Client: A lone tryptophan sits on a helix in the site I want to bind, with two methionines nearby. The target is an archaeal BFD-like [2Fe-2S]-binding domain-containing protein: MTSTVKVNMRVCDKKCRITATHKENGDLIEIVSDCSKLQKMGEDLKEVSSDDIMDVYHSRIMSPEVRGNVCFECLAVPAVFNAAWLEEGMISKNLARKSGSNSVEFDEL

My starting nanobody is: QLQLVESGGGLVQAGGSMRLSCAASRNIADYAMGWHRQAPGKQRELVAKIFRTRIHYADSVKGRFTISRDNTKNTVYLQMNSLKVEDTAVYYCAAFTPQLGYRYWGQGTQVTVSS

A model of the two together, with the target as the first chain:
Amino acid sequence: MTSTVKVNMRVCDKKCRITATHKENGDLIEIVSDCSKLQKMGEDLKEVSSDDIMDVYHSRIMSPEVRGNVCFECLAVPAVFNAAWLEEGMISKNLARKSGSNSVEFDEL
Amino acid sequence: QLQLVESGGGLVQAGGSMRLSCAASRNIADYAMGWHRQAPGKQRELVAKIFRTRIHYADSVKGRFTISRDNTKNTVYLQMNSLKVEDTAVYYCAAFTPQLGYRYWGQGTQVTVSS
């Protein structure tokens, strides 16, 4: 089984698709993007362990070695967690379907 | 606030068996639950975890330990068979959900395996 999330970064006009596939000790991760920084992260993050997704503050996902030059404002990094949590059933698929998306919207500028 | 209380630890002879319990203060059906252990001078390590129907064991305990849960009692168990001296450690119960972002830990229960 697999779970996929999409990220649309309007500020830099880049898109990203992140797929998590269940495995015994975590998830396989695929990052497909037209952003070169996210492509590089995808080469360095082929899988995540259970520890990587169950402790966000010490996760390899957040490490300098994995993130590299990915912009801190980019929603793709939290999207990796969401894809893995969705695949592992830690986010309700019914709730995800009903909600469609989460967003950060610029307001009162 | 979730509270986790481990029990069932103690002294046991090598080759023996022991069952640990982790009582939770609320419903844990939607929590990823696990057992970890920490021997003196070593880092805490995963022993077993259970989430819904998915179960995983560390290689060092496969075939000897069994994790299970009883959601009606809000309790997770670790059945430990064929115990070895190297199983000596403090055993911790852990719980996780994405809303928390990190694992919540119990206070631990000592397991001592003597030769």

Consultant: Every structure and outcome here is a prediction, with no affinity measurement behind it. Numbering is sequential along each chain, not by an antibody scheme. Each mutant is compared with the template, the best design so far, which changes only when a mutant beats it.

Client: In CDR3, F96 rests against target M54, W85 and M90, and G101 shares a backbone hydrogen bond with target V56. I need a binder at least as good as the template. Does F96M/G101V clear that bar?

Consultant: No, it is predicted to fall far short, with no reliable pose. Methionine gives up a flat ring, and valine restricts the backbone, so either could be responsible.

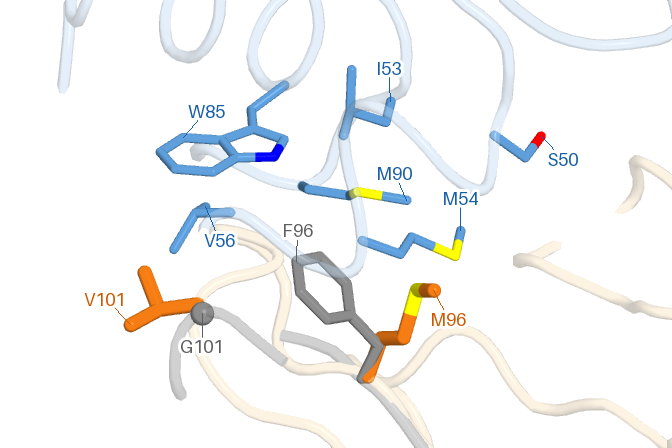
F96M/G101V overlaid on the template's pose, with old side chains gray, new ones orange and target residues, including M54, V56, W85 and M90, blue. Only one of the repeated predictions is pictured each time, with dashes for its possible hydrogen bonds; the discussion ignores those that don't recur across predictions.

Client: R52 in CDR2 grazes target G89, and P98 in CDR3 lies against target W85 and M90. Hypothetically, would R52Q/P98M make binding worse or better?

Consultant: Worse, by prediction, and the binder's placement becomes uncertain. Proline may hold the loop against the tryptophan, though its loss isn't tested alone.

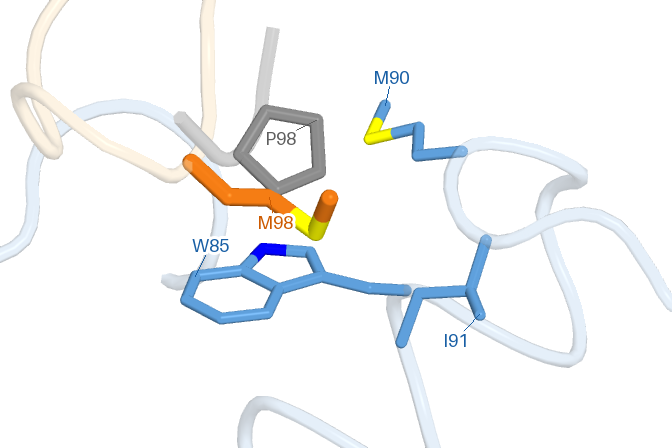
P98M beside target W85, M90 and I91.

Client: F51 in CDR2 covers target E88, G89 and M90, while F96 meets the patch around target W85. Is F51N/F96W predicted to strengthen or weaken binding?

Consultant: To weaken it, leaving no dependable pose. Asparagine offers less nonpolar surface, and tryptophan may be too bulky for the patch.

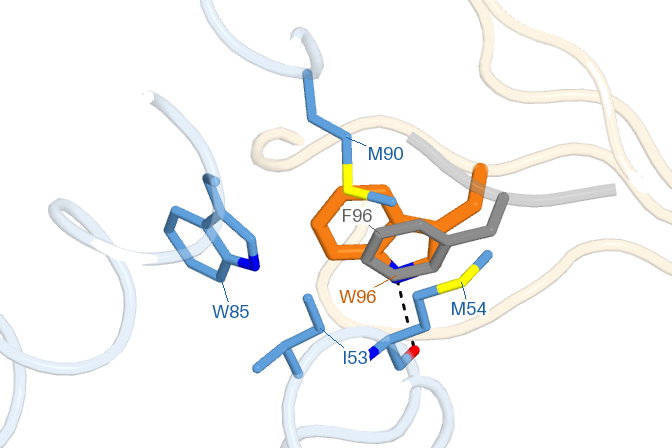
F96W among target I53, M54, W85 and M90.

Client: H56 in CDR2 leans on target E24 and N25, and R103 in CDR3 forms a salt bridge with target D51. Does H56Y/R103H at least match the template?

Consultant: No, its predicted binding falls short. Tyrosine may crowd the target loop, but without a trustworthy pose the contacts can't explain the result.

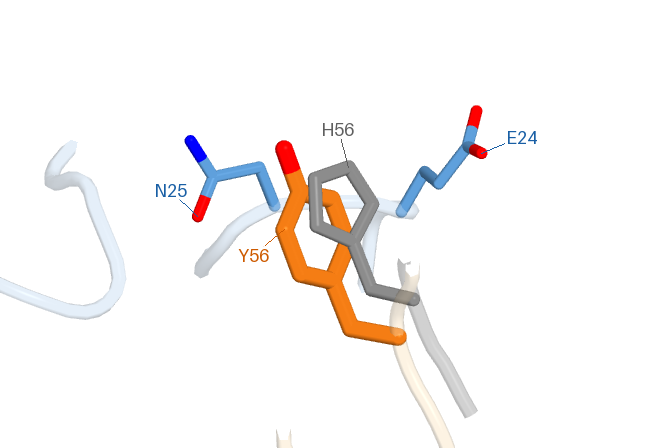
H56Y next to target E24 and N25.

Client: R54 in CDR2 hydrogen-bonds to target H22 and the target E87 backbone, and pairs with target E88. Y102 in CDR3 touches target Y57. Would R54L/Y102V bind worse or better?

Consultant: Worse in the prediction, with no clear docking. Leucine cannot make arginine's polar links, and valine has no ring to set against the target tyrosine; either loss could matter.

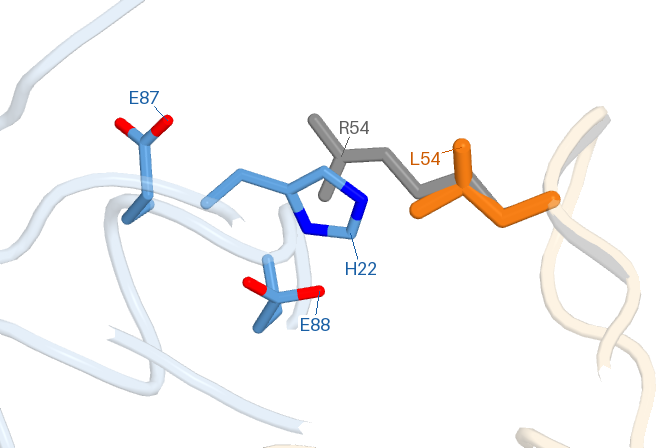
R54L overlaid on the template's pose, near target H22, E87 and E88.

Client: F96W/R103Q changes the ring beside target W85 and the arginine paired with target D51. Is binding expected to strengthen or weaken?

Consultant: It is expected to weaken, and no convincing complex emerges. Glutamine removes the charge, while tryptophan again may fit poorly.

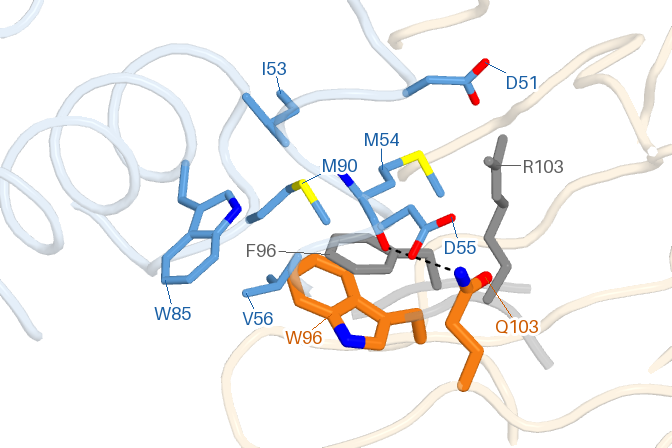
F96W/R103Q with target D51, M54, W85 and M90.

Client: H56Y/F96W alters the contact with target E24 and N25 and the one around target W85. Does it reach the template's level?

Consultant: No, it is predicted to fall short, its pose unresolved. R103 is intact here, so the larger rings seem unwelcome themselves, though I can't say whether one or both.

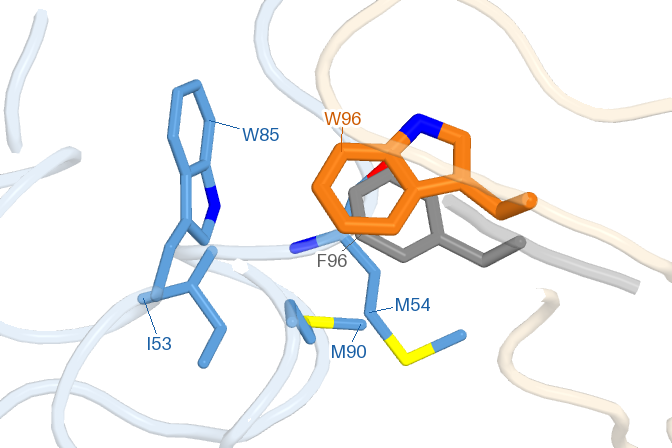
F96W facing target I53, M54, W85 and M90.

Client: A32 in CDR1 only brushes target M54 and M90, and R103 has its bridge to target D51. Would A32V/R103A make binding worse or better?

Consultant: Better, by prediction, so this becomes the template. The pose shifts: V32 settles against target M90, and A103 makes a backbone-to-backbone hydrogen bond with target M54. Framework H36 also reaches that methionine, and the binder's L46 backbone bonds to target N25. Binder K49 leaves target S50 for the target E88 backbone, while F51 loses its contact with that glutamate. Valine may fill a gap and alanine may allow a closer approach, but their effects aren't separated.

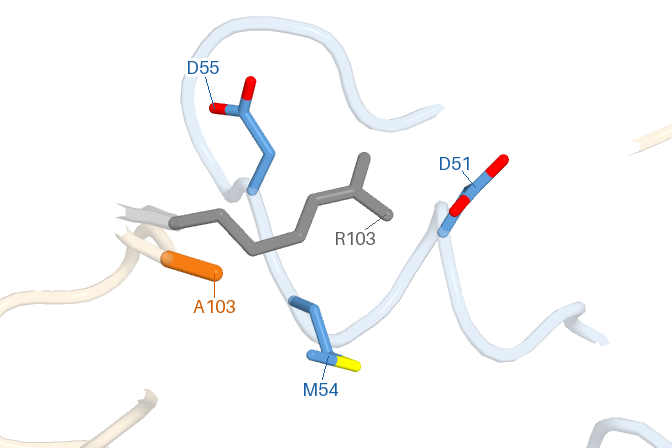
R103A beside target D51, M54 and D55.

Client: V32 now meets target M90, and Y102 lies along target D55 and Y57. Is V32A/Y102L predicted to strengthen or weaken binding?

Consultant: To weaken it greatly, with no credible pose. Both side chains shrink, which plausibly loosens the fit in two places.

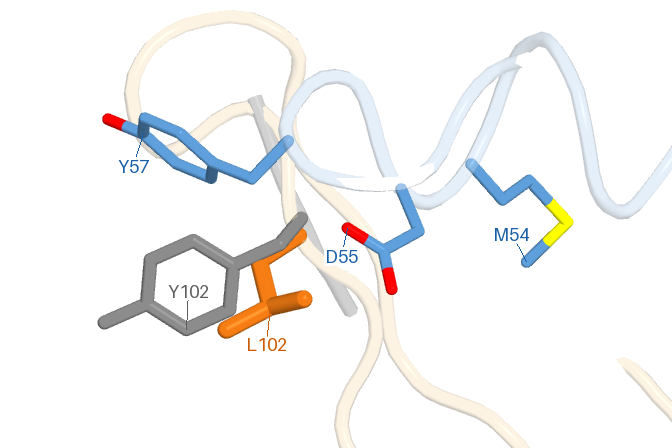
Y102L near target M54, D55 and Y57.

Client: A58 in CDR2 scarcely reaches target E24, and F96 still sits on target M54, W85 and M90. Is A58S/F96S at least as good as the template?

Consultant: No, modelled binding falls far below it, and the placement is unreliable. I suspect mainly F96S, since a small polar serine cannot cover that nonpolar patch.

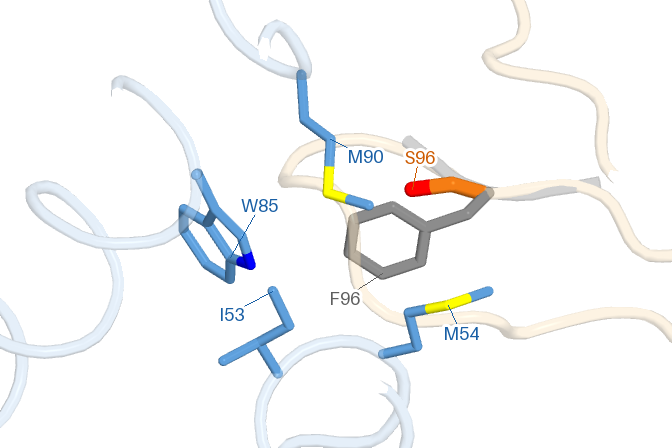
F96S overlaid on the template's pose, among target I53, M54, W85 and M90.

Client: A58G/G101A changes that faint contact with target E24 and the glycine bonded to target V56. Would it bind worse or better?

Consultant: Far worse, as computed, with no settled pose. Glycine may allow a backbone shape that even alanine resists, though added flexibility at binder position 58 could contribute.

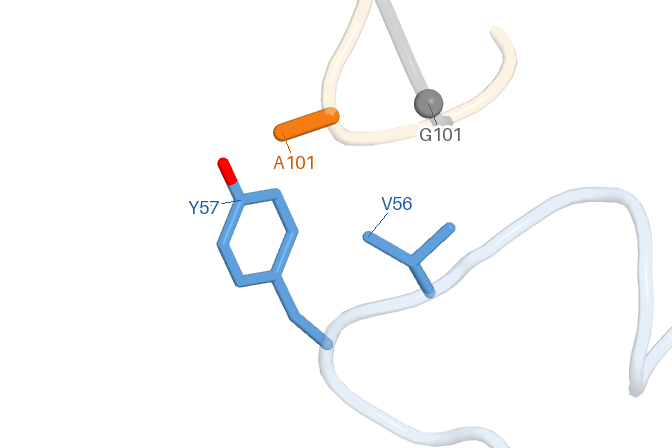
G101A overlaid on the template's pose, beside target V56 and Y57.

Client: G101 and A103 bond to the backbone of target V56 and M54, respectively. Should I expect G101M/A103Q to strengthen or weaken binding?

Consultant: It is predicted to weaken it sharply, and the docking is uncertain. Backbone pairing needs a close approach, which longer side chains may obstruct.

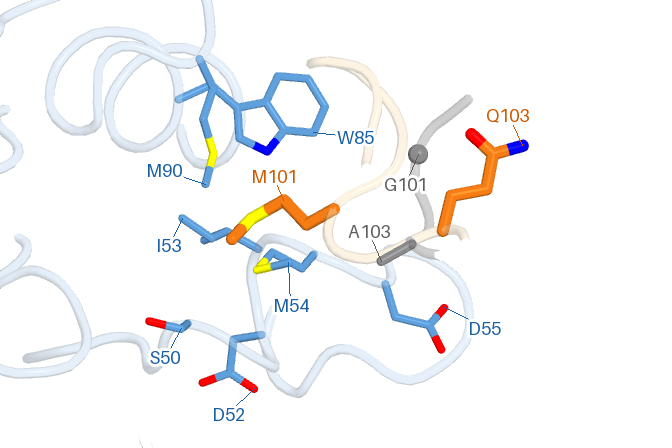
G101M/A103Q with target I53, M54, D55 and W85.

Client: V32 and F96 both touch target M90, and F96 also meets target M54 and W85. Does V32D/F96W clear the template's bar?

Consultant: No, it is predicted to miss by a wide margin, with no pose to trust. Aspartate would put a charge against methionine, probably a costly move, and tryptophan adds bulk to the same patch.

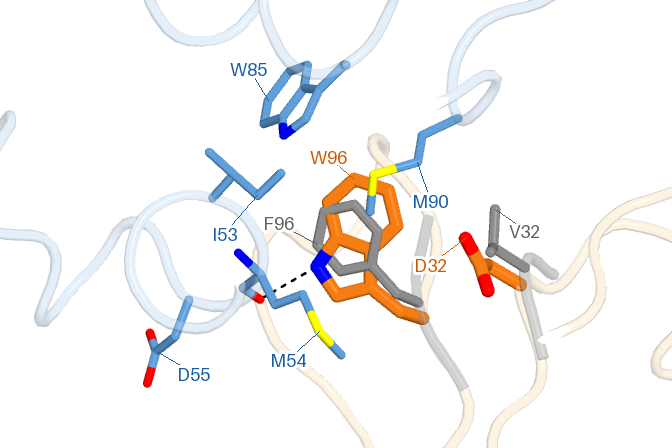
V32D/F96W around target M54, W85 and M90.

Client: A58R/G101Y puts large residues at the light contact with target E24 and the backbone link to target V56. Would binding be worse or better?

Consultant: Much worse in the prediction, and no reliable complex forms. Every mutant that replaces G101 fares very badly, suggesting a need for glycine, although each carries a second replacement.

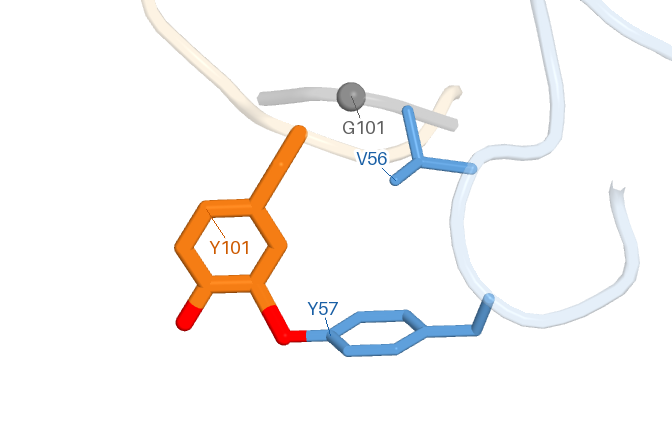
G101Y beside target V56 and Y57.

Client: R52 has no lasting target contact in this template, and L100 in CDR3 just skims target Y57. Is R52E/L100I predicted to strengthen or weaken binding?

Consultant: To strengthen it, and both replacements join the template. E52 lies against target S92 and hydrogen-bonds to it, while I100 still only skims target Y57. Binder F51 gains contact with target I91, and binder R54 bonds to that residue's backbone. Glutamate looks the likelier cause: it can accept serine's hydrogen bond, and nearby target K93 may favor an acid.

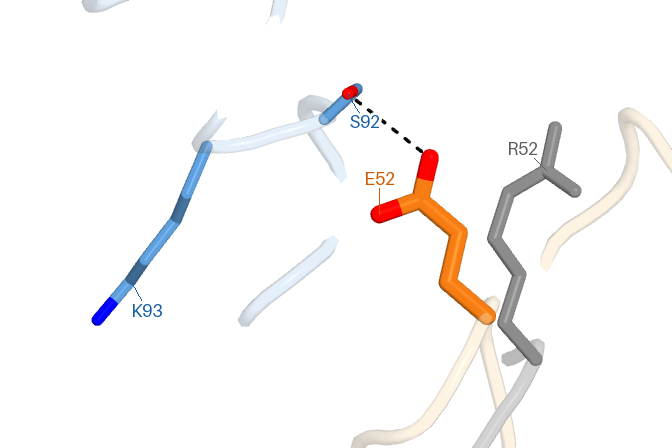
R52E next to target S92 and K93.

Client: In CDR2, T53 makes no consistent contact, and H56 now rests on target H22. Does T53D/H56S at least equal the template?

Consultant: Yes, it is predicted to surpass it and becomes the new template. Neither new residue holds a target contact. Elsewhere, binder K49 settles against target E88 and the framework D59 backbone bonds to target E24, while binder W105 leaves target M54. The benefit may be indirect; the contacts don't clearly explain it.

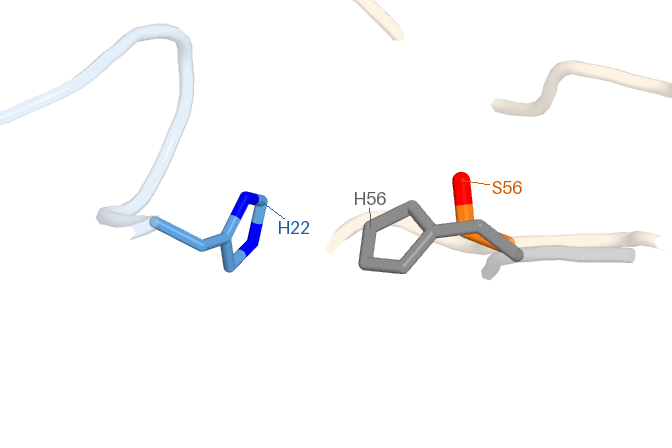
H56S near target H22.

Client: A29 has no stable target contact, and E52 bonds to target S92. Hypothetically, would A29I/E52R make binding worse or better?

Consultant: Worse, as modelled. Neither I29 nor R52 engages the target steadily. Binder F51 loses target M90 and I91, and R54 loses its bond to the target I91 backbone. This roughly mirrors the gain with R52E and supports glutamate there, though A29I could play a part.

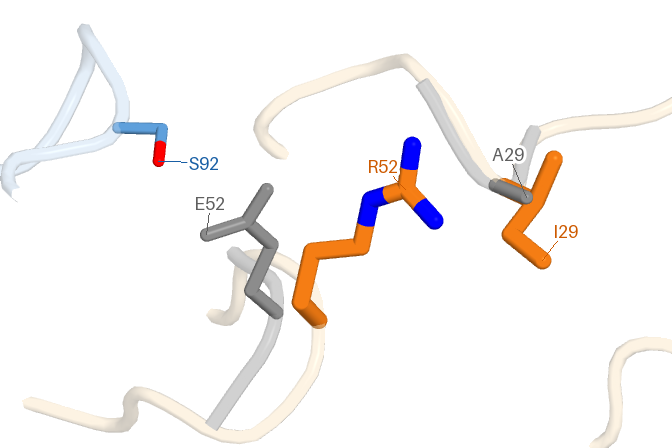
A29I/E52R with target S92.

Client: F96 covers target M54, W85 and M90, and A103 pairs with the target M54 backbone. Is F96S/A103R predicted to strengthen or weaken binding?

Consultant: To weaken it severely, with no dependable pose. Serine probably leaves the nonpolar patch uncovered, and restoring arginine fails to compensate.

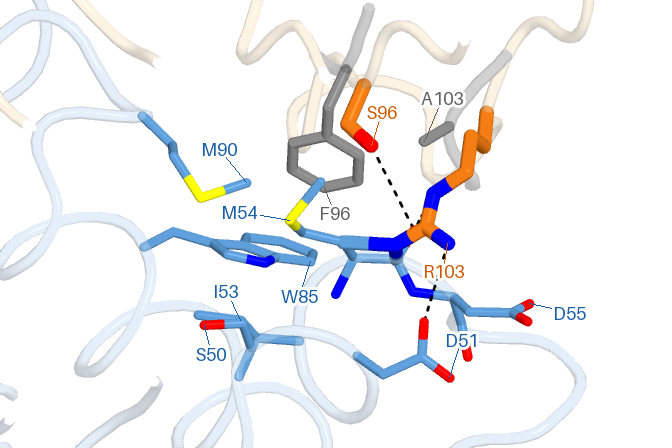
F96S/A103R among target D51, M54, W85 and M90.

Client: Which design comes out best overall?

Consultant: The one carrying A32V/R52E/T53D/H56S/L100I/R103A, with a confidently modelled interface and far better predicted binding than the start: QLQLVESGGGLVQAGGSMRLSCAASRNIADYVMGWHRQAPGKQRELVAKIFEDRISYADSVKGRFTISRDNTKNTVYLQMNSLKVEDTAVYYCAAFTPQIGYAYWGQGTQVTVSS

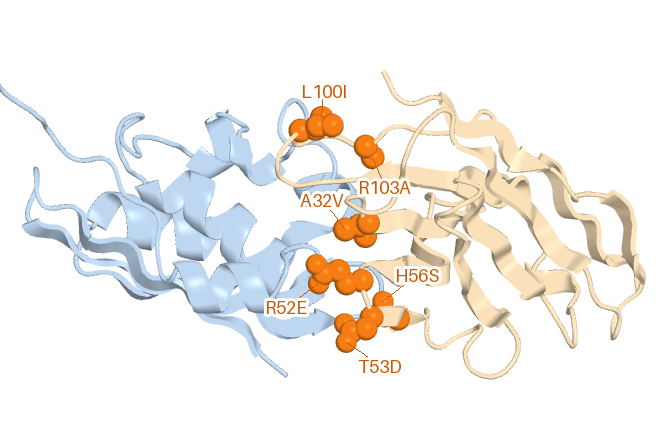
The final complex, with the target pale blue, the binder pale orange and side chains that differ from the start as orange spheres.

Client: So what does this target want from a binder?

Consultant: Replacements come in pairs here, so each preference is an inference. The predictions favor a fitted nonpolar cover over target M54, W85 and M90: binder F96 at the center, supported by P98, V32 and framework H36. They favor small residues, G101 and A103, where CDR3 pairs with the backbone of target V56 and M54, and the aromatic Y102 beside target Y57. The salt bridge from R103 appears dispensable.

In CDR2, they favor F51's ring against target M90 and I91, an acidic E52 bonding to target S92, R54 reaching the target I91 backbone, and K49 pairing with target E88. Binder position 56 can be small and make no contact.

They disfavor mutants that replace F96 with something larger, more flexible or polar, add a side chain at G101, swap Y102 for an aliphatic residue, put a charge at binder position 32, or return arginine to binder position 52.